Client: What surface of the target does this nanobody cover?

Consultant: It covers a mostly helical face of the ribonuclease P protein component from an Actinomycetota bacterium. Arginines crowd this face, with a small nonpolar patch beside them and the target's N-terminus at the edge. All the structures and outcomes we discuss are computed predictions, and none is a laboratory measurement.

Client: Here is the target sequence: MIGRLQRRSDFTRLTEEGTYVRFGGLWCRMIADSHLEQPQVGYAIGRSFGGAVQRNRMRRRLRVLLHTHADQLRPGLYLVGAQTSLLTASPADLGRAVDGLLHGITKHYE

And here is the starting nanobody: QVQLVESGGGLVQAGGSLRLSCAASGIIDSIEYMGWYRQAPGKERELVAGILFSEGERYYADSVKGRFTISRDNAKNTVYLQMNSLKPEDTAVYYCAAELKDDADTQYWGQGTQVTVSS

A model of the two together, with the target as the first chain:
Amino acid sequence: MIGRLQRRSDFTRLTEEGTYVRFGGLWCRMIADSHLEQPQVGYAIGRSFGGAVQRNRMRRRLRVLLHTHADQLRPGLYLVGAQTSLLTASPADLGRAVDGLLHGITKHYE
Amino acid sequence: QVQLVESGGGLVQAGGSLRLSCAASGIIDSIEYMGWYRQAPGKERELVAGILFSEGERYYADSVKGRFTISRDNAKNTVYLQMNSLKPEDTAVYYCAAELKDDADTQYWGQGTQVTVSS
């Protein structure tokens, strides 16, 4: 199960210490942490991305896609964001972007 | 308030099929997402399949792709999970969940239906 990133200190830690990965209009800041029980993921879809409905839709799409790949994420902290070019991405295009992002993330696990 | 009722679980041999149903009632006009989740003994609950209502986008866990199909009856707020080529590792309690358009942080859950796949 993937949990939700909520603590302010965890966002600060990601900003200061996180490893940066990019693919296909998506980006991720990440810290692997085996002391956590599960991956904890937050979504950085800011107001520049679009209106509230569009932002909520993108957050939900990304969350659901990441949950379908939950076995690929190790316990840790993750912040995921999207460029505005993905606003109109088809399900297939967004799925490929998530696949590529996950490939980049998993390379950092060594 | 949204109430969810799962049905269709049971005992089936490996290689067999089952079809789960989840009927939503209550404030159903605001539902934007419904999904199927499962929890095996000693394991965490995991997403199996999900569907977004506005554009009909469907999502599947890697472990079930090609075997399971989520679908929706648009005239009813009912979603189905067709499970084919079942394996013993699919044995779990299957839960239906729903989320509202305006509040993706609140999930409504059914009580679950047991699926047991014997070898």

How do they meet?

Consultant: In the binder's CDR1, E32 and Y33 lie against target R60, and Y33 also meets target V64. In CDR2, L52 rests on target R60, E55 forms a salt bridge with target R57, E57 bridges to target R57 and R61, and Y59 covers target V64 and L65. In CDR3, E99 pairs with target R60 and R63, and D105 with target R4. Binder framework residues E44, L47 and D62 add further contacts. This design is the current lead, and every change is to the binder.

Client: Step 1 is Y33→H/E55→D/L100→S. What happens?

Consultant: It is predicted to be severely damaging, with no reliable placement of the binder. Histidine offers target R60 and V64 a smaller ring, and aspartate has less reach toward target R57. Binder L100 bonds to target R60 through its backbone, which serine could also do. The blame cannot be divided among the three.

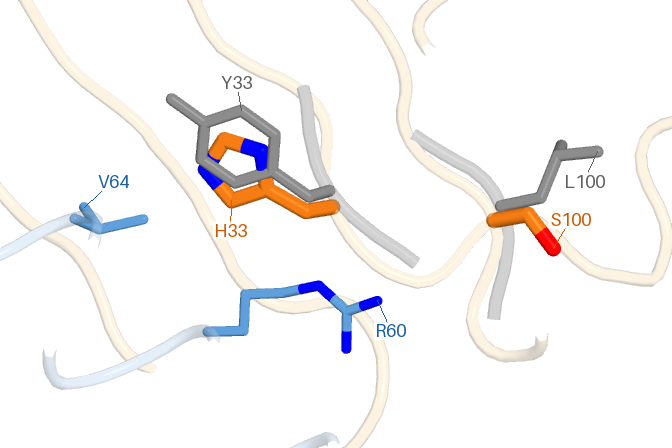
Y33→H and L100→S, with old side chains in gray, new ones in orange, and target R60 and V64 in blue. Throughout, dashed lines are the polar contacts of just the one model drawn; a bond that most other predictions lack is treated as absent in the text.

Client: What about E99→F in step 2?

Consultant: That is predicted to destabilize the complex greatly. The glutamate bridges to target R60 and R63, and phenylalanine has no charge to offer either. Losing both pairings probably explains why no convincing binding mode emerges.

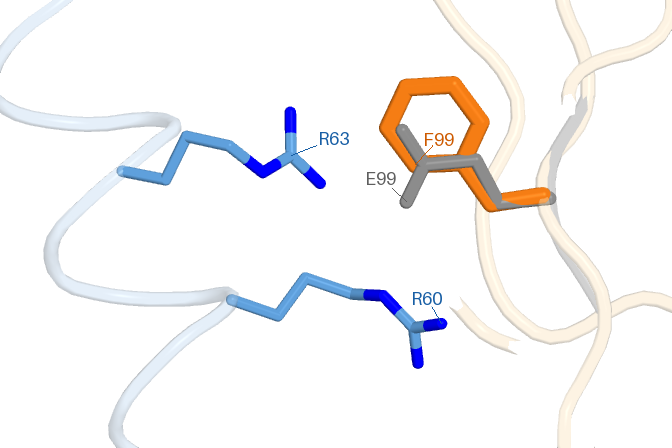
E99→F beside target R60 and R63, with the variant overlaid on the earlier pose.

Client: And step 3, G56→N?

Consultant: It is predicted to be harmless, with no real gain. Neither glycine nor asparagine makes a lasting target contact from this CDR2 position. The current lead keeps glycine.

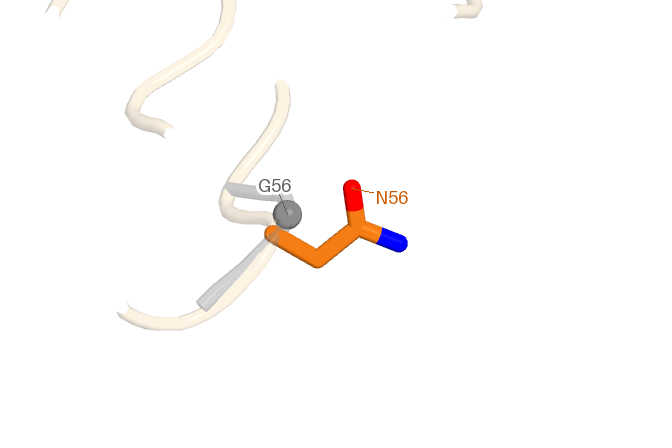
G56→N, with no target residue near enough to be drawn.

Client: Step 4 combines E55→S/L100→Y/Q107→F. How does it fare?

Consultant: The predicted effect is negative. Serine only grazes target R57, where glutamate forms a salt bridge. In CDR3, tyrosine keeps the backbone hydrogen bond to target R60, and phenylalanine settles against target R63, which glutamine scarcely reaches. The added packing apparently fails to repay the lost charge pair, though no change is isolated.

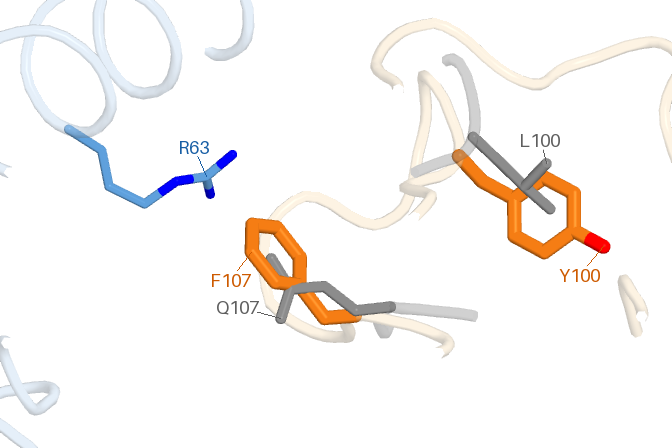
L100→Y and Q107→F with target R63.

Client: What does Y33→G/L52→Q/D105→E do in step 5?

Consultant: It is predicted to be very harmful, and the binder sits differently. Binder positions 33 and 52 leave target R60 for target V53, which the glycine merely brushes. Position 105 trades its salt bridge with target R4 for a backbone hydrogen bond to target R57. Removing the tyrosine ring may help unseat the binder.

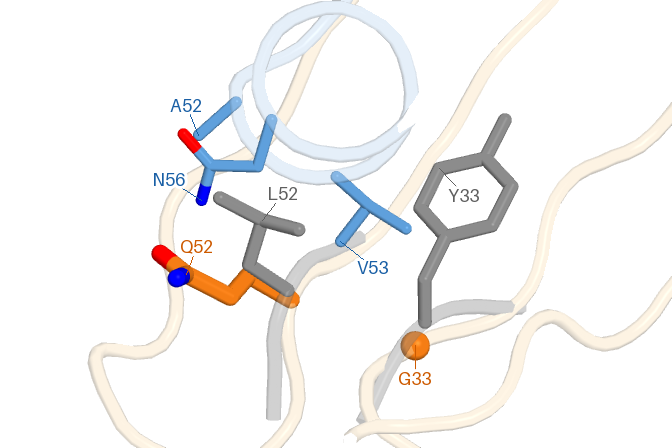
L52→Q and Y33→G near target A52, V53 and N56, with the old binder overlaid on the new pose.

Client: Step 6 is S54→R/E57→Q/L100→F. What is the prediction?

Consultant: The predicted effect is strongly negative. Glutamine keeps the glutamate's contact with target P91 but loses the salt bridges to target R57 and R61. The new CDR2 arginine, replacing a serine with no steady contact, skims target V53 and R57. Phenylalanine preserves the backbone bond to target R60. Elsewhere, binder L52 gains packing with target R61, and binder L47 loses it with target V64. A more positive CDR2 probably suits this basic surface poorly.

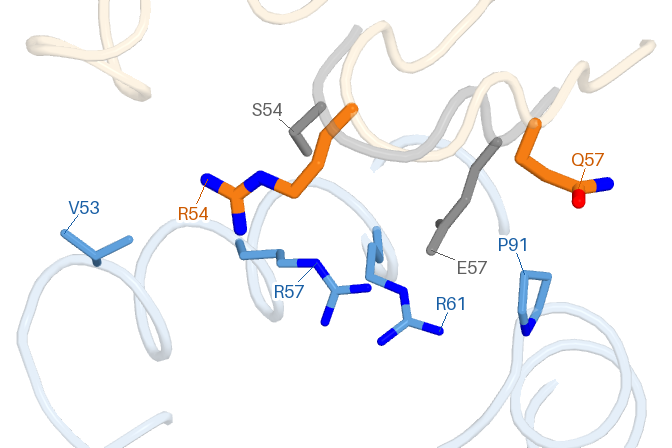
E57→Q and S54→R among target V53, R57, R61 and P91.

Client: How about L52→I/Y59→G/D105→S in step 7?

Consultant: This is predicted to be highly damaging, and the binder's position becomes uncertain. Glycine removes the side chain covering target V64 and L65, serine removes the charge facing target R4, and isoleucine alters the shape presented to target R60. Any of these could contribute.

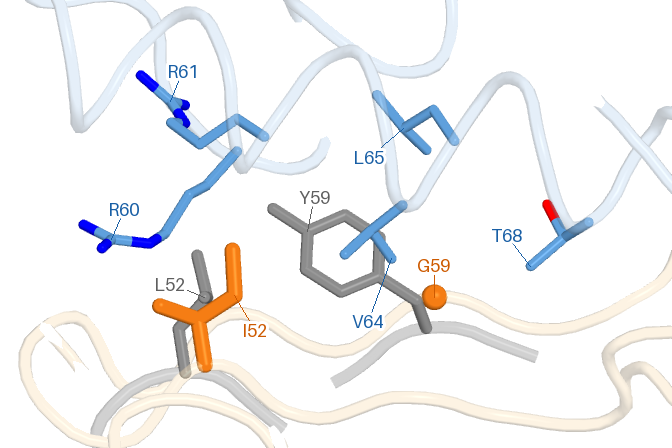
Y59→G and L52→I with target R60, R61, V64, L65 and T68.

Client: And step 8, E32→W/L52→W/D103→Y?

Consultant: Together they are predicted to destabilize the complex severely, leaving no trustworthy arrangement. Binder E32 and L52 already lie against target R60, and D103 in CDR3 just reaches it. Three bulky rings may overcrowd that arginine, and two nearby negative charges disappear as well.

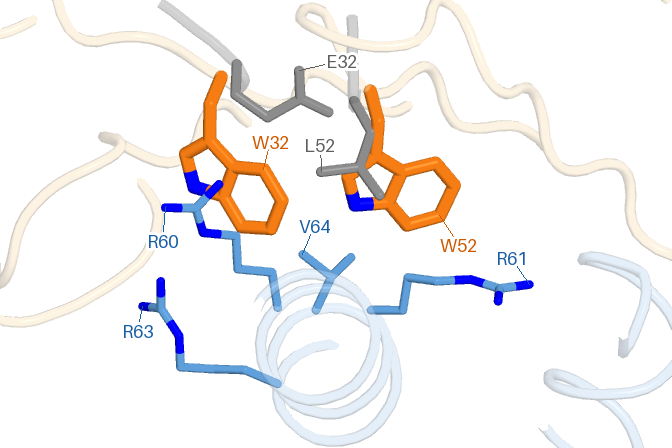
L52→W and E32→W with target R60, R61, R63 and V64.

Client: Step 9 is E32→I alone. What follows?

Consultant: It is predicted to be very harmful. Isoleucine still rests against target R60, but the backbone hydrogen bond from binder L100 to that arginine is lost. Perhaps the glutamate's charge helps hold the arginine where CDR3 can reach it.

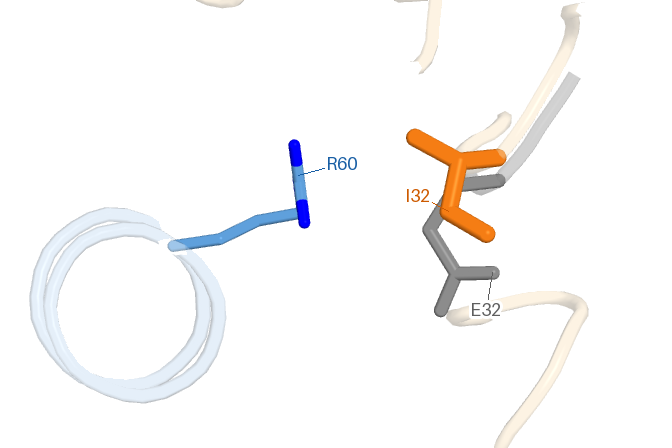
E32→I next to target R60.

Client: What about E99→D in step 10?

Consultant: The predicted effect is negative, although aspartate keeps the salt bridges to target R60 and R63. It is one methylene shorter, which might make their geometry less favorable, but the contacts themselves do not explain the decline.

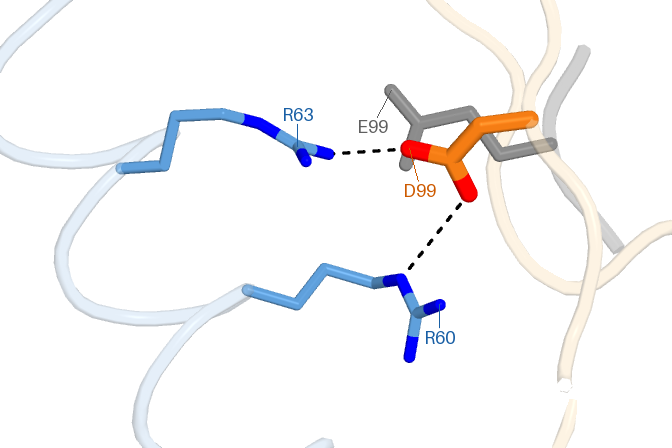
E99→D with target R60 and R63.

Client: Step 11 is Y59→L. How does that compare?

Consultant: It is predicted to be advantageous, and this variant becomes the current lead. Leucine covers target V64 and L65 as tyrosine does, and a compact aliphatic group may fit that nonpolar patch better. The surroundings also adjust. Binder L52 and E55 now lie against target R61, and E55 adds a salt bridge to it. Meanwhile binder E57 gives up its bridges to target R57 and R61, and binder E32 eases away from target R60. The benefit could come from this rearrangement as much as from the local fit.

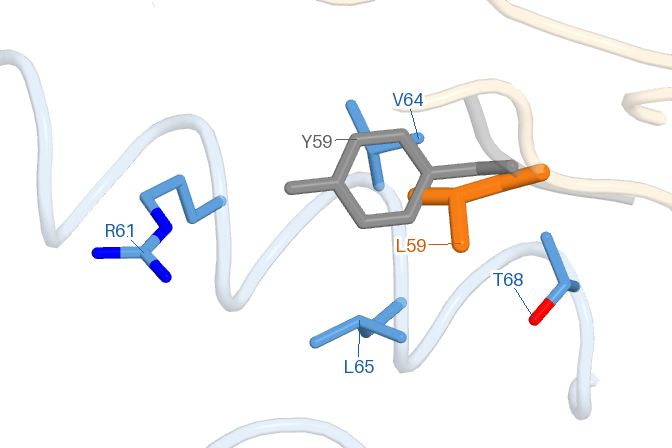
Y59→L with target R61, V64, L65 and T68.

Client: On that design, step 12 makes E32→V/L52→I/L59→R. What happens?

Consultant: The combination is predicted to be severely damaging, with no dependable docking. Arginine brings a positive charge to the nonpolar patch at target V64 and L65, on an already basic face. That is a plausible cause, but isoleucine may also disturb packing with target R60 and R61, and valine removes an acid near target R60.

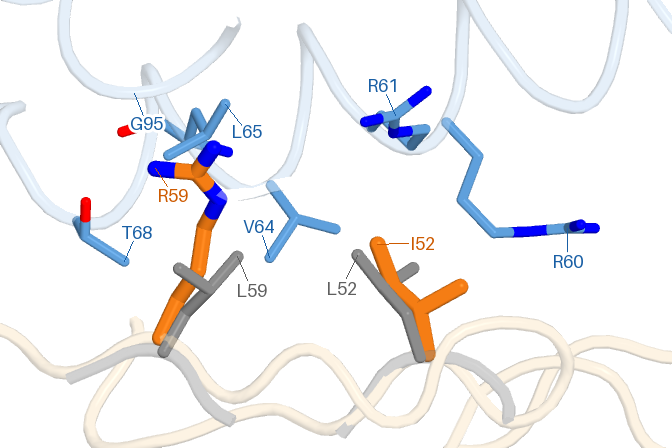
L52→I and L59→R overlaid on the earlier pose, with target R60, R61, V64, L65, T68 and G95.

Client: And E55→Y/L59→Y/E99→Y in step 13?

Consultant: The predicted effect is strongly negative, and no clear binding mode remains. Besides restoring tyrosine over target V64 and L65, this removes the acids that pair with target R57, R61, R60 and R63. Those lost charges are the likeliest explanation.

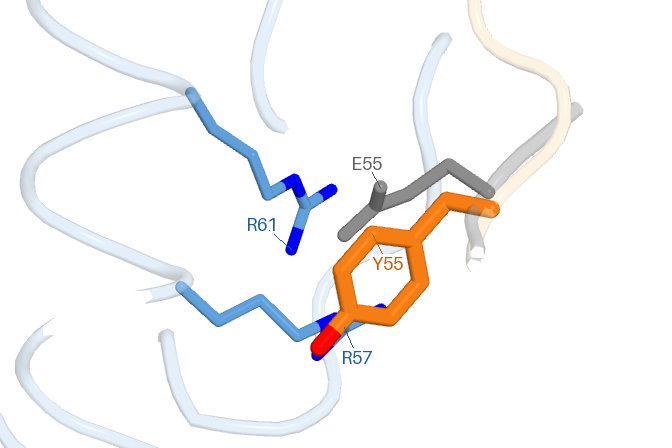
E55→Y beside target R57 and R61, with the variant overlaid on the earlier pose.

Client: Step 14 brings E32→T/E99→D/K101→Q. What is the outcome?

Consultant: It is predicted to destabilize the complex greatly, yet the contacts say little about why. Threonine lies against target R60, aspartate retains the bridges to target R60 and R63, and glutamine in CDR3 grazes target V53, N56 and R60 as lysine does. A hydrogen bond between the backbones of binder D62 and target T68 is lost.

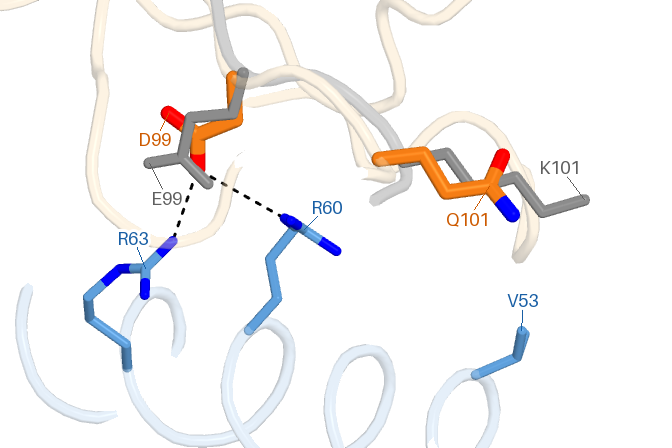
E99→D and K101→Q with target V53, R60 and R63.

Client: What does Y33→G do by itself, in step 15?

Consultant: It is predicted to be highly damaging, and the binder can no longer be placed with confidence. The tyrosine spans target R60 and V64, and an aromatic ring suits both a flat guanidinium group and a nonpolar side chain. Glycine offers neither any surface and may also loosen CDR1. Here the loss traces to this position alone.

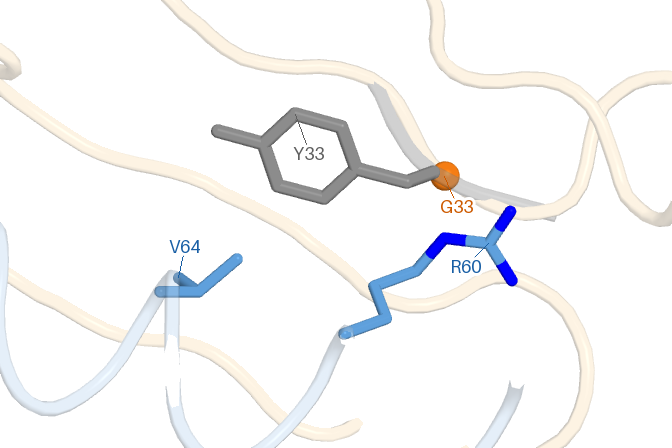
Y33→G with target R60 and V64, the variant overlaid on the earlier pose.

Client: Step 16 is A104→S. How does it fare?

Consultant: It is predicted to be tolerated, leaving things essentially level. This CDR3 alanine lightly touches target N56, R60 and R63. Serine sits more firmly against target R60, and binder D105 gains a backbone hydrogen bond to target R4. The extra contacts bring no clear predicted benefit, so the current lead keeps alanine.

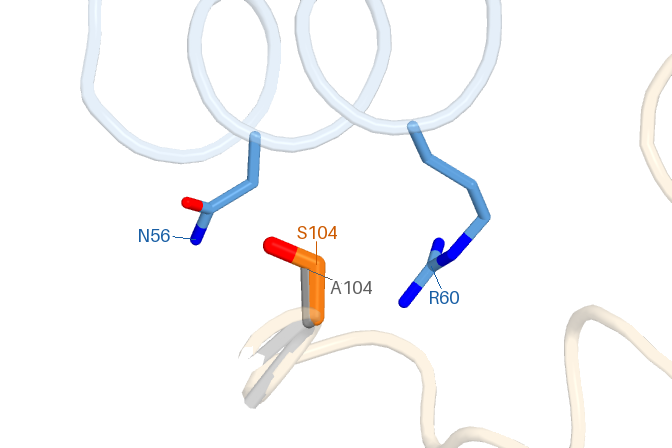
A104→S near target N56 and R60.

Client: What about step 17, Y33→W/E57→H/E99→W?

Consultant: These changes are predicted to be very harmful, and no reliable complex emerges. Tryptophan at binder position 99 cannot form the salt bridges to target R60 and R63, which may be enough to explain it. The larger ring facing target R60 and V64 and the histidine near target P91 cannot be judged separately.

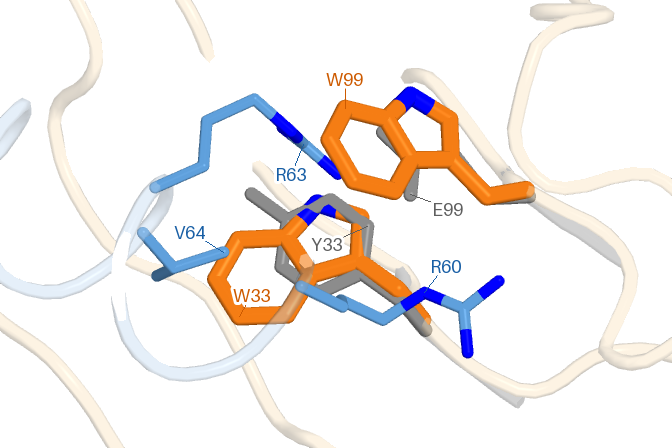
E99→W and Y33→W overlaid on the earlier pose, with target R60, R63 and V64.

Client: And E99→Y alone, in step 18?

Consultant: The predicted effect is strongly negative, again without a credible placement. Tyrosine can hydrogen bond, but it lacks the charge that pairs with target R60 and R63. Along with the phenylalanine result, this suggests that an aromatic ring cannot stand in for the acid here.

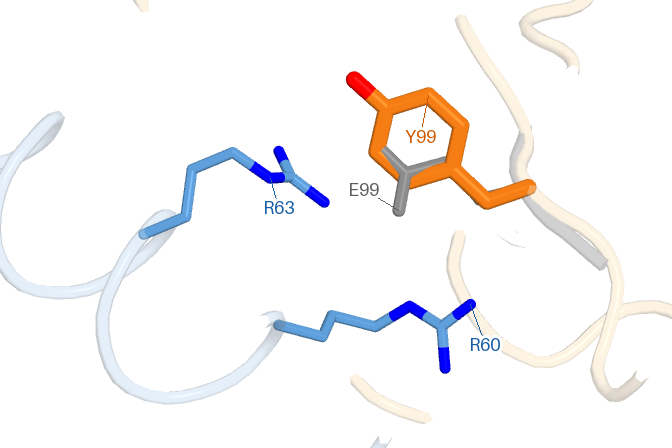
E99→Y beside target R60 and R63, with the variant overlaid on the earlier pose.

Client: Step 19 is E99→D/D102→T/Q107→L. What happens?

Consultant: It is predicted to stabilize the complex, and it becomes the current lead. Aspartate keeps the bridges to target R60 and R63 and also lies against that R60. Threonine makes a backbone hydrogen bond to target N56, which binder D102 only brushes, while leucine grazes target R63 much as glutamine does. Binder A104 gains packing and a backbone bond with target N56, and binder E32 returns to target R60. Binder D62 loses its hydrogen bonds to target T68 and H69.

Since E99→D alone is predicted to be harmful in the starting design, its effect may depend on its neighbors, or the other changes may outweigh it. CDR3 seems to settle closer to target N56, but no single change can take the credit.

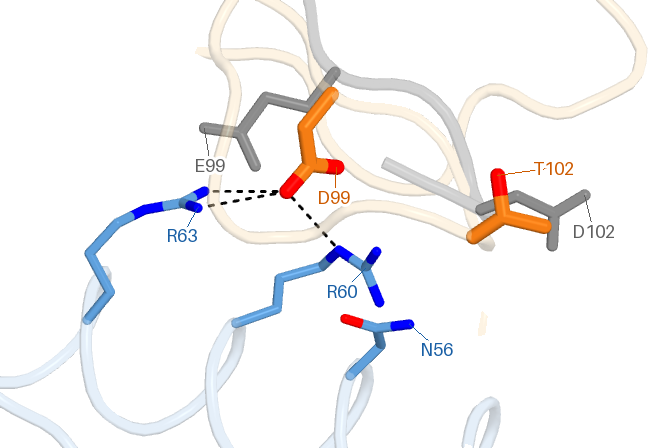
E99→D and D102→T with target N56, R60 and R63.

Client: Which design is best overall?

Consultant: The one from step 19, carrying Y59→L/E99→D/D102→T/Q107→L. Relative to the start, these changes are predicted to be highly advantageous, and the interface is modelled with confidence.

Its sequence is: QVQLVESGGGLVQAGGSLRLSCAASGIIDSIEYMGWYRQAPGKERELVAGILFSEGERLYADSVKGRFTISRDNAKNTVYLQMNSLKPEDTAVYYCAADLKTDADTLYWGQGTQVTVSS

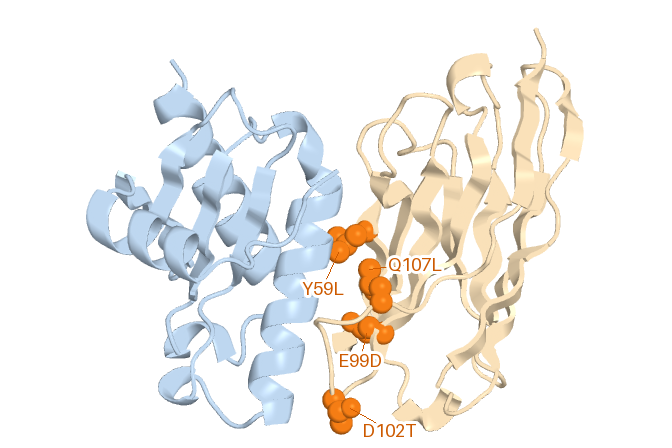
The whole final complex, with the target in pale blue, the binder in pale orange, and side chains that differ from the start as orange spheres.

Client: So what does this target want from a binder?

Consultant: The predictions favor acids facing its arginines, with close packing around target R60. Binder position 99 needs a carboxylate for target R60 and R63: glutamate does better in the starting loop, while aspartate serves alongside T102 and L107. Binder E55 pairs with target R57 and R61, and binder D105 with target R4 and R59, though neither is changed in isolation.

For packing, they favor keeping binder Y33 across target R60 and V64, E32 and L52 beside target R60, and leucine at position 59 on target V64 and L65. The best design also uses its CDR3 backbone to hydrogen bond with target N56, R60 and R63, so loop shape probably matters along with side chains.

They argue against aromatic residues at binder position 99, glycine at 33 and isoleucine at 32. Less certainly, because those changes come in groups, they also disfavor removing acids from CDR2, adding arginines there, or crowding target R60 with bulky rings.